# Minibinder variants against a DUF1643 protein

The target was a DUF1643 domain-containing protein from Staphylococcaceae. Its binding site comprised a long strand near the N-terminus, the adjoining sheet surface, and nearby loops and helices.

Target sequence: MQNIQCILETEAIFSDDNQHRYLLKKTWDKDKKIISVITCYPNFEGTKKLDLTTQLILNKVSEMKDFGSINFVNLYSNMITTTNIKHMANSHDKHTDIHIMKVVKESDEVILAWGAYAKKPIVEMRVNEILEMLKPHKKKVKQLINPETNEIMHPLNPKARQKWILKS

Starting minibinder, 63 residues: MKTKEIRIRLTLTNLGDDNDYKFTLTILEGNPDDFSKESIDYILYETSEIIKKRLAKQKLKEQ

Co-folded model of the target and the binder:
């Protein structure tokens, strides 16, 4: 009897019209700590794509030993692929913010990982909205940092893939 | 607007040899028929690919 078993639970919350993904949660050990990662928007590639962002973050968090669950949430929850999601009227809604704050409250650590897209002025306004909401939880918030520029990286950035650096 | 939730558990069991696997899918919450095919396909295929890689990585460490 030498079965090696691996278990992964996935929870997803969508809008009723399927346009928004408000939460993606992966759990491999319910008895361990919870981490949340905030990126800019859900990153789907093609019709049967794997989400490389999810895989990279899951692998890194798994190496930290203390964590058994991860929440993926976004500044913009709309899943429609577009170069102008930041200008869309339906880029995010109140459920976006409700689920962000819900996972921030439940998590032991929150990682900001939205990348260079957040430098655009209208996205910076959205970032500032979220940072204001995060103020009561500042002690658990960390940034995925490029050590050369002190900018927040996206997990797919080659420098983040090579060296994962988190700063408060 | 209302939201809807789906929660699944995928179990991948290695049955002794390197390429002999058993997949078990359990629906813990929600009804897959309430979601778009694209969303369900994404969740199922993404989860299966991740768990295959984790099981393979675990076997290398133990052997």
């Amino acid at each position: 009897m030498q079965n090696i078993q691996c278990i992964l639970e996935t929870e997803a919350i969508f809008s009723d019209d399927n346009q928004h993904r408000y939460l993606l949660k992966k759990t491999w050990d319910k008895d361990k700590k919870i981490i949340s990662v905030i990126t800019c928007y859900p990153n789907f590639e093609g019709t049967k794509k794997l989400d490389l962002t999810t895989q990279l973050i899951l692998n890194k968090v798994s190496e930290m030993k203390d964590f058994g669950s991860i929440n993926f949430v976004n500044l913009y929850s709309n899943m429609i692929t577009t170069t102008n999601i930041k200008h869309m009227a339906n880029s995010h809604d109140k459920h976006t913010d409700i689920h962000i704050m819900k996972v921030v409250k439940e998590s032991d650590e929150v990682i900001l990982a939205w990348g260079a897209y957040a430098k655009k002025p209208i996205v910076e306004m959205r970032v500032n909205e979220i940072l204001e909401m995060l103020k009561p939880h500042k002690k658990k918030v960390k940034q995925l940092i490029n050590p050369e520029t002190n900018e927040i990286m996206h997990p797919l950035n080659p420098k983040a893939r090579q060296k994962w650096i988190l700063k408060s | 607007m209302k939201t809807k939730e789906i929660r699944i558990r995928l179990t991948l069991t290695n049955l002794g040899d390197d390429n002999d696997y058993k997949f078990t899918l359990t629906i813990l919450e929600g009804n897959p028929d309430d979601f778009s095919k694209e969303s369900i396909d994404y969740i199922l295929y993404e989860t299966s690919e991740i768990i295959k890689k984790r099981l393979a990585k675990q076997k290398l460490k133990e052997q």

All structures and outcomes here were predicted by a model, and none was measured experimentally.

The binder's first strand ran antiparallel to target residues Ile4 to Asp16, joined to them by backbone hydrogen bonds. Its helix lay over target Cys6, Leu8 and Phe14 and reached a more polar patch around target Lys26 and Asp51. Every mutation was in the binder, and each variant was compared with the template, the best design up to that point.

## 1. Lys4Arg and Glu46Leu

Lys4Arg with Glu46Leu was predicted to bind worse and was dropped. Binder Lys4, in the first strand, had rested on target Phe14 and hydrogen-bonded to Asp16 and Asn18, while Glu46 in the binder helix lay against target Thr54. The variant could not be placed reliably, so neither mutation could be singled out.

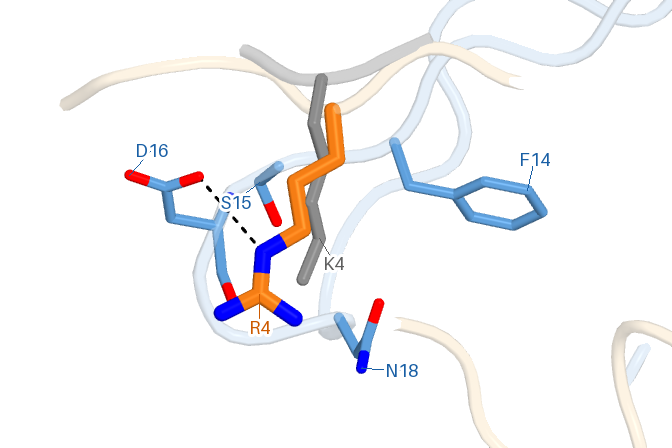
Lys4Arg, with the old side chain in gray, the new one in orange, and target Phe14, Ser15, Asp16 and Asn18 in blue. In every panel, a dashed line is a polar contact in that particular model; the text goes by what most predictions agree on, which may be fewer bonds.

## 2. Gln58Lys

Predicted binding was far worse with Gln58Lys, and the starting design remained the template. The glutamine, late in the helix, had only grazed target Ile4 and Gln5. So light a contact did not explain why the variant lacked a dependable binding mode.

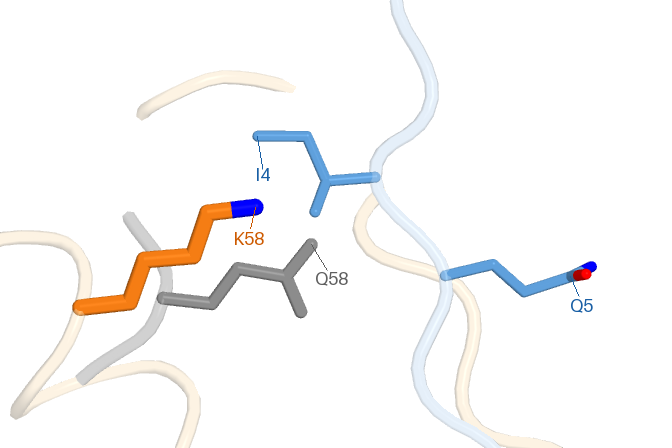
Gln58Lys overlaid on the template's pose, near target Ile4 and Gln5.

## 3. Tyr42Phe

Tyr42Phe was predicted to bind better and became the template. Removing the hydroxyl cost this helix residue its hydrogen bond to target Asp51, but the ring still lay against Phe44 and Asp51. Elsewhere, binder Gln58 gained a hydrogen bond to the target Gln5 backbone, and binder Tyr45 left target Lys48. Ring packing apparently mattered more than the hydroxyl, whose bond may not have repaid the cost of shedding water.

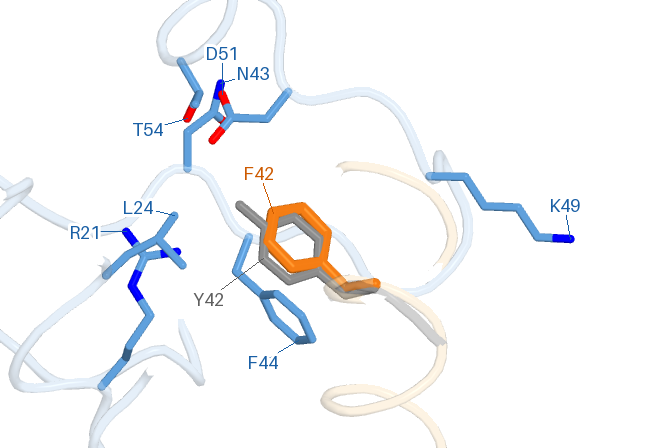
Tyr42Phe among target residues including Phe44, Lys49 and Asp51.

## 4. Glu38Asp

Glu38Asp left predicted binding about the same and was not kept. The shorter helix side chain no longer reached target Phe44. Among other shifts, binder Glu46 lost a salt bridge to target Lys26 and settled against Asp51. The contact made by binder Glu38 seemed dispensable.

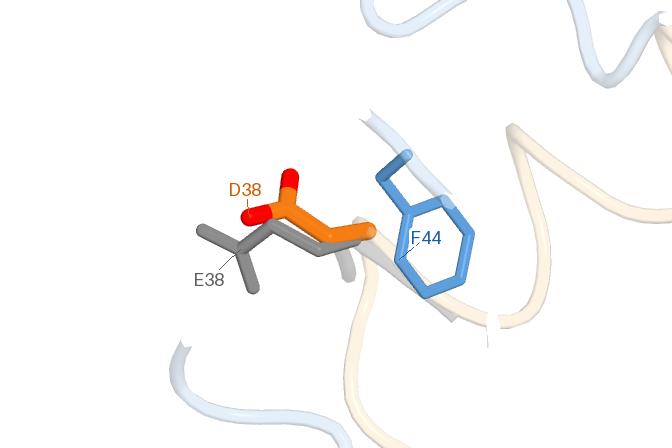
Glu38Asp beside target Phe44.

## 5. Ile6Tyr and Leu12Asn

Together, Ile6Tyr and Leu12Asn gave far worse predicted binding and were discarded. Both strand residues had paired through their backbones, with target Ala12 and Cys6 respectively, and no credible complex emerged afterward. Their side chains may have supported the binder's own core, where a bulky ring or polar amide could fit poorly.

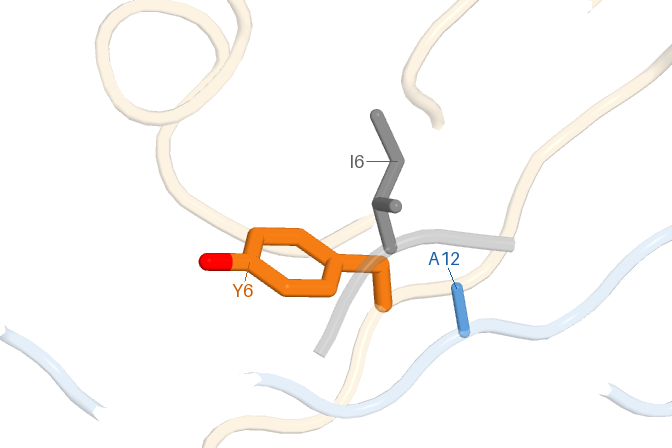
Ile6Tyr superimposed on the template's pose, with target Ala12.

## 6. Arg9Gln and Phe42Ile

The variant carrying Arg9Gln and Phe42Ile was predicted to bind far worse, so the template stood. Arg9 in the binder strand had formed a salt bridge with target Glu9, and binder Phe42 had leaned on target Phe44 and Asp51. Losing the charge, the ring or both could account for the variant's uncertain placement.

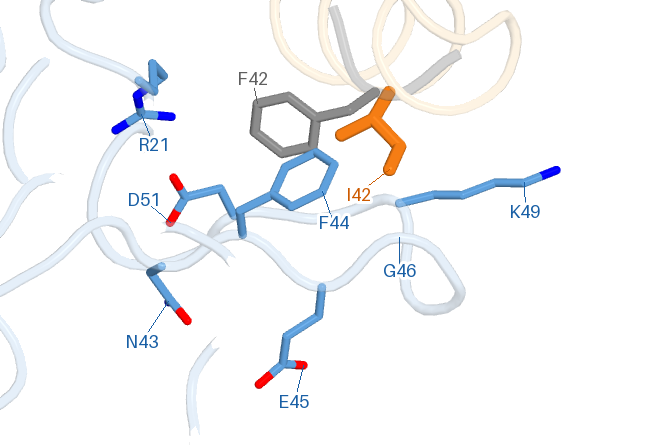
Phe42Ile overlaid on the template's pose, with target residues including Phe44, Lys49 and Asp51.

## 7. Ile8Asn

Ile8Asn worsened predicted binding and was set aside. The strand's backbone pairing with target Thr10 survived, but despite some new contacts, binder Ser36 lost touch with target Asn18, and binder Gln58 and Lys59 with target Gln5 and Ile4. Asparagine favors strands less than isoleucine does and may have unsettled the fold.

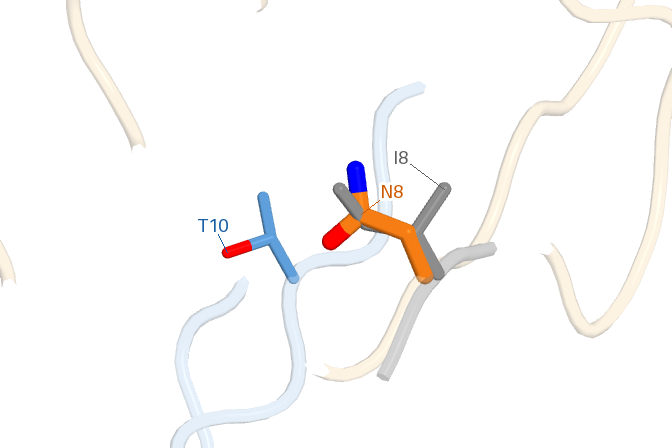
Ile8Asn opposite target Thr10.

## 8. Asn14Tyr and Phe35Leu

With Asn14Tyr and Phe35Leu, the design was expected to bind far worse, and neither was retained. Binder residue 14, at the strand's end, still paired with target Ile4, and loop residue 35 still touched target Phe14. However, binder Lys4 lost its side-chain contacts with target Phe14 and Asn18, and binder Leu55 left target Gln5. These modest shifts did not fully explain so large a decline.

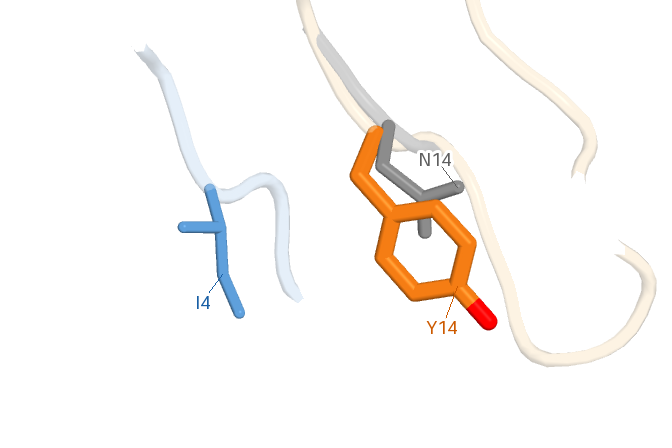
Asn14Tyr next to target Ile4.

## 9. Leu28Tyr and Gln58Leu

Leu28Tyr plus Gln58Leu was predicted to bind far worse and was rejected. Leu28, on the binder's second strand, had touched target Glu9, while binder Gln58 met target Ile4 and hydrogen-bonded to the Gln5 backbone. A leucine side chain cannot make that bond, but without a trustworthy complex the cause remained open.

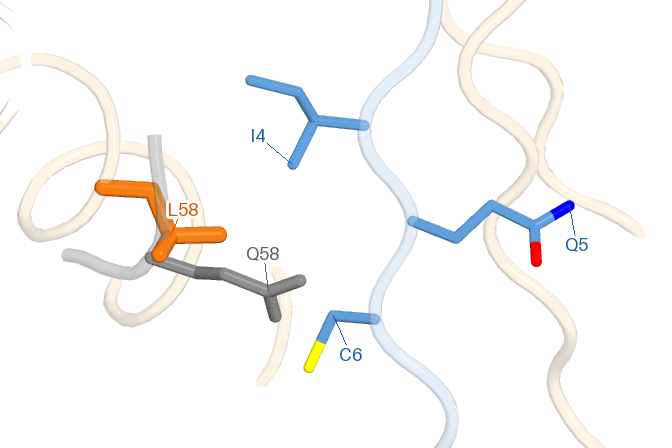
Gln58Leu laid over the template's pose, near target Ile4, Gln5 and Cys6.

## 10. Thr47Tyr

Modelled binding was worse with Thr47Tyr, leaving the template unchanged. This mid-helix threonine had touched target Leu8 and hydrogen-bonded to Thr10 and Lys26. Tyrosine pressed against the same residues but lost the bond to Lys26. Binder Glu46 also lost its salt bridge to that lysine, and binder Ile50 left target Leu8, suggesting that the ring crowded its neighbors.

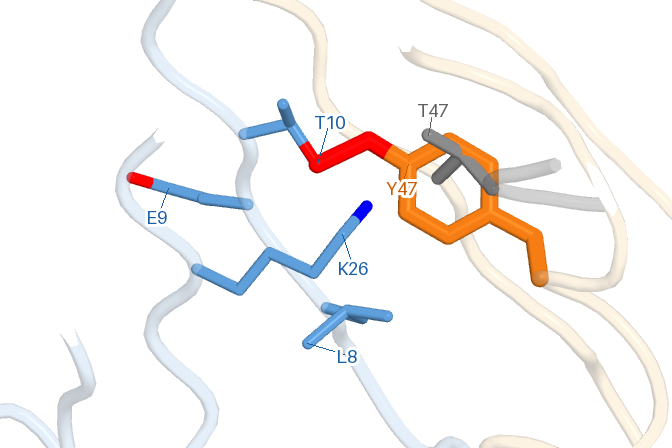
Thr47Tyr with target Leu8, Glu9, Thr10 and Lys26.

## 11. Leu55Ile

Leu55Ile was predicted to bind worse and was not adopted. Leucine had stretched from the helix across target Ile4, Gln5 and Cys6, whereas isoleucine reached only Cys6. Binder Ile51 also lost target Leu8, and binder Gln58 its bond to target Gln5. Branching closer to the backbone probably suited this surface less well.

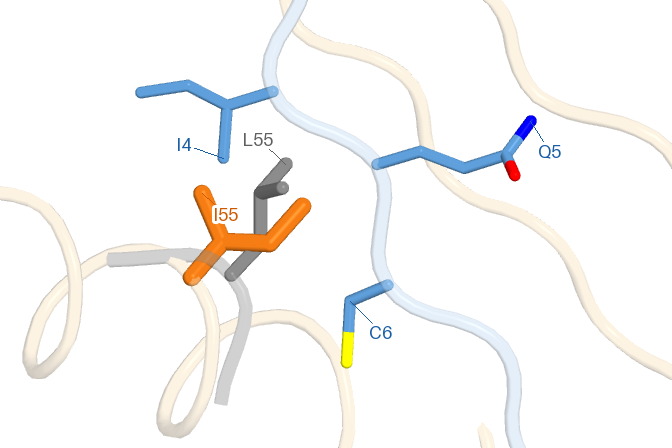
Leu55Ile facing target Ile4, Gln5 and Cys6.

## 12. Thr47Ser and Lys53Asn

Thr47Ser with Lys53Asn gave better predicted binding, and both helix mutations entered the template. Serine kept the hydrogen bonds to target Thr10 and Lys26 while giving up contact with Leu8, so a small hydroxyl side chain appeared sufficient. Binder Asn53 lacked the lysine's bond to target Gln55, and binder Tyr45 gained contact with target Leu50. The contact changes, mostly losses, did not readily explain the improvement.

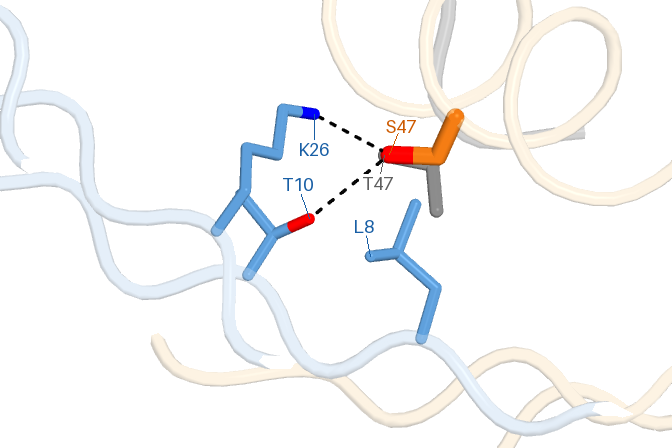
Thr47Ser with target Leu8, Thr10 and Lys26.

## 13. Asn14Gln and Ser36Gln

The combination of Asn14Gln and Ser36Gln was predicted to bind better and was carried forward. Binder Gln14 preserved the backbone pairing with target Ile4, and binder Gln36, in a loop, still met target Asn18. A new backbone hydrogen bond from binder Gly16 to target Asn3 may have secured the strand's end, though neither mutation could be credited alone.

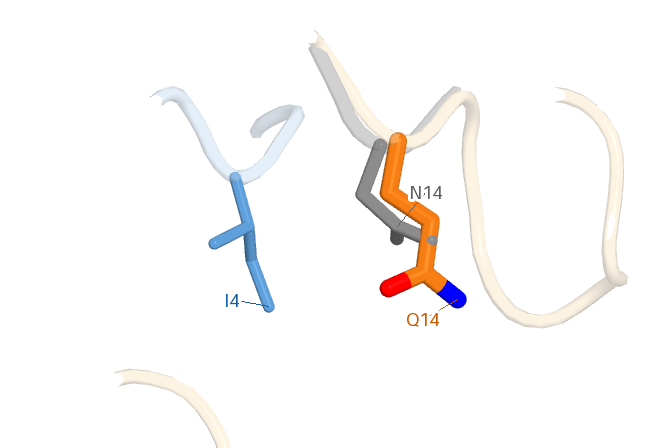
Asn14Gln beside target Ile4.

## 14. Glu49Gln and Gln58Lys

Glu49Gln and Gln58Lys yielded better computed binding and a new template. Helix residue 49 stayed against target Leu50 while shedding its charge. Binder Lys58 kept the contact with target Ile4, added Cys6 and hydrogen-bonded to the Gln5 backbone, as a long chain with a donor at its tip can. Gln58Lys alone had fared far worse in variant 2, so its effect apparently depended on Glu49Gln or the intervening mutations.

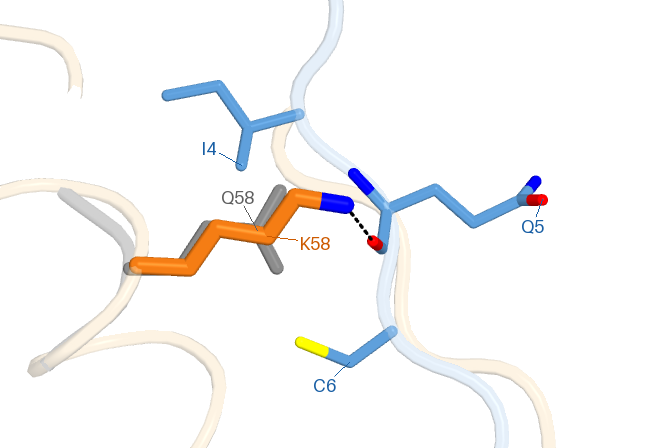
Gln58Lys alongside target Ile4, Gln5 and Cys6.

## 15. Gln36Ser and Glu46Lys

Gln36Ser with Glu46Lys was predicted to bind far worse and was dropped. Binder Gln36 had touched target Asn18, while binder Glu46 formed a salt bridge with target Lys26 and a hydrogen bond with Thr54. No reliable arrangement emerged for the variant. Although target Asp51 lay nearby, a lysine here would plausibly be repelled by target Lys26.

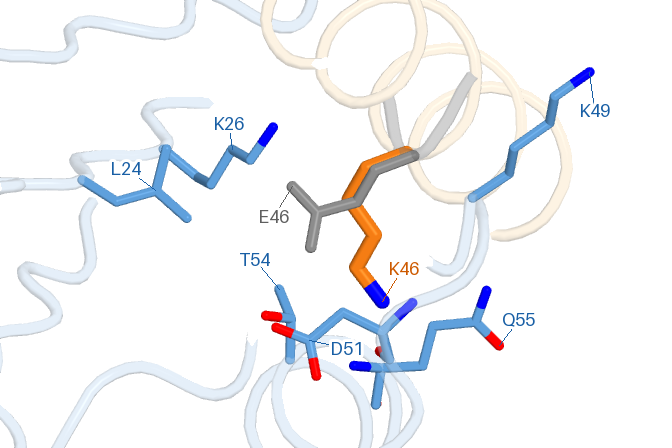
Glu46Lys overlaid on the template's pose, with target residues including Lys26, Asp51 and Thr54.

## 16. Leu10Arg and Gln36Ser

Predicted binding was worse for Leu10Arg with Gln36Ser, and the template held. Binder Arg10 retained the strand pairing with target Leu8, and binder Ser36 still touched target Asn18, but binder Tyr45 left target Leu50. A charge at a hydrophobic strand position may have been costly, as may the return to serine.

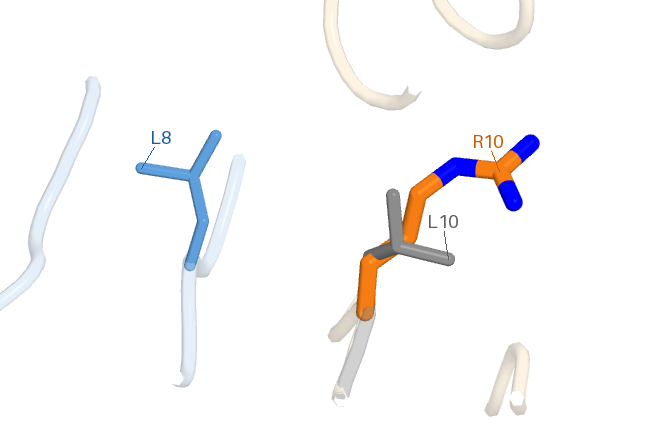
Leu10Arg opposite target Leu8.

## 17. Asn53Lys

Asn53Lys was predicted to bind about as well as the template, which kept its asparagine. That residue had no lasting target contact, and the restored lysine merely brushed target Asn59. This position seemed to matter little, pointing tentatively to Thr47Ser as the useful mutation in variant 12.

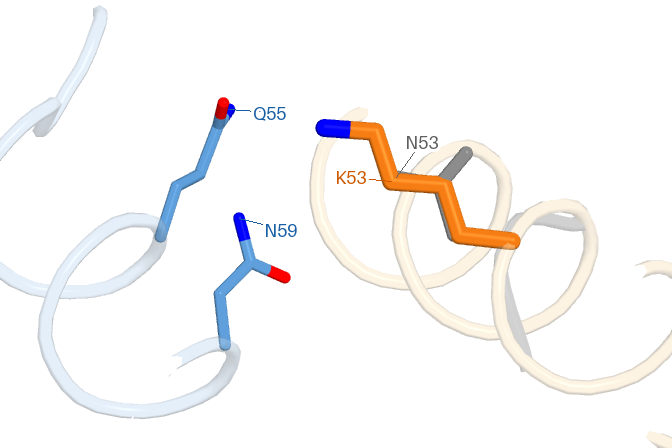
Asn53Lys near target Gln55 and Asn59.

## 18. Glu46Lys and Lys58Arg

Glu46Lys with Lys58Arg made predicted binding far worse, and both were discarded. The template's links from Glu46 to target Lys26 and Thr54, and from Lys58 to target Ile4, Gln5 and Cys6, gave way to an ill-defined complex. The resemblance to variant 15 cast suspicion on the charge reversal, although it was never tested alone.

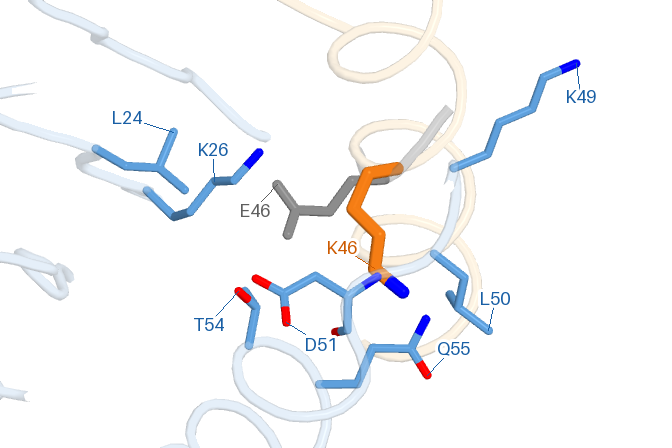
Glu46Lys superimposed on the template's pose, amid target residues including Lys26, Leu50, Asp51 and Thr54.

## 19. Asp34Ala and Ile51Ala

The variant with Asp34Ala and Ile51Ala was expected to bind worse and was not kept. Binder loop residue 34 only skimmed target Asn18 in either form. In the helix, Ile51 had covered target Cys6, Ile7 and Leu8, whereas alanine scarcely reached Cys6. Lost hydrophobic packing was the likelier cause.

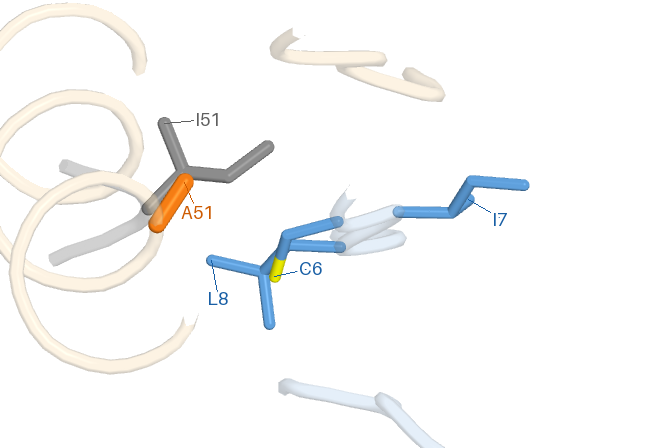
Ile51Ala facing target Cys6, Ile7 and Leu8.

## The final design

Variant 14 was the best overall and was predicted to bind far better than the starting design, with a confidently modelled interface. It carried Asn14Gln, Ser36Gln, Tyr42Phe, Thr47Ser, Glu49Gln, Lys53Asn and Gln58Lys.

Final sequence: MKTKEIRIRLTLTQLGDDNDYKFTLTILEGNPDDFQKESIDFILYESSQIIKNRLAKKKLKEQ

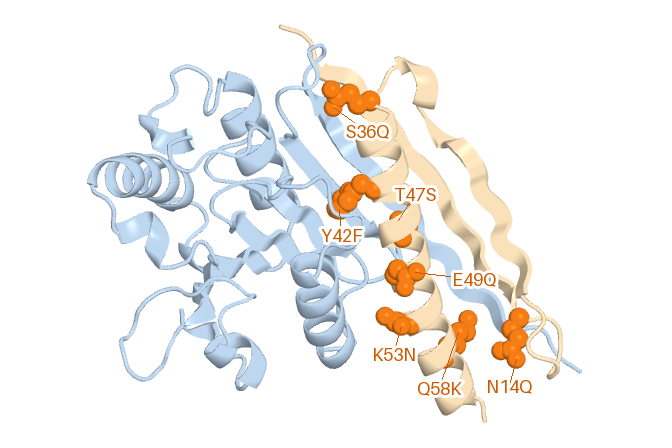
The whole final complex, with the target in pale blue, the binder in pale orange, and side chains that differ from the start as orange spheres.

## What this target wants from a binder

The predictions favored a binder strand paired along target Ile4 to Asp16, with binder Lys4 reaching target Phe14 and Asn18, and binder Arg7 and Arg9 meeting target Glu9. Binder positions 6, 8, 10 and 12 bound through the backbone, yet every variant that replaced their isoleucines or leucines fared worse.

On the binder helix, the predictions favored phenylalanine at 42 near target Asp51, glutamate at 46 facing target Lys26, and a small hydroxyl side chain at 47 bonding to target Thr10 and Lys26. Binder Ile50, Ile51 and Leu55 supplied hydrophobic cover for the target's Ile4 to Leu8 stretch. Binder position 53 accepted lysine or asparagine, whereas lysine at 58 was favored only alongside other mutations.

The predictions argued against a bulky ring at binder position 47, asparagine at 8 and isoleucine at 55. With less certainty, since the evidence came from paired mutations, they also argued against a positive charge at 46 and a shortened side chain at 51.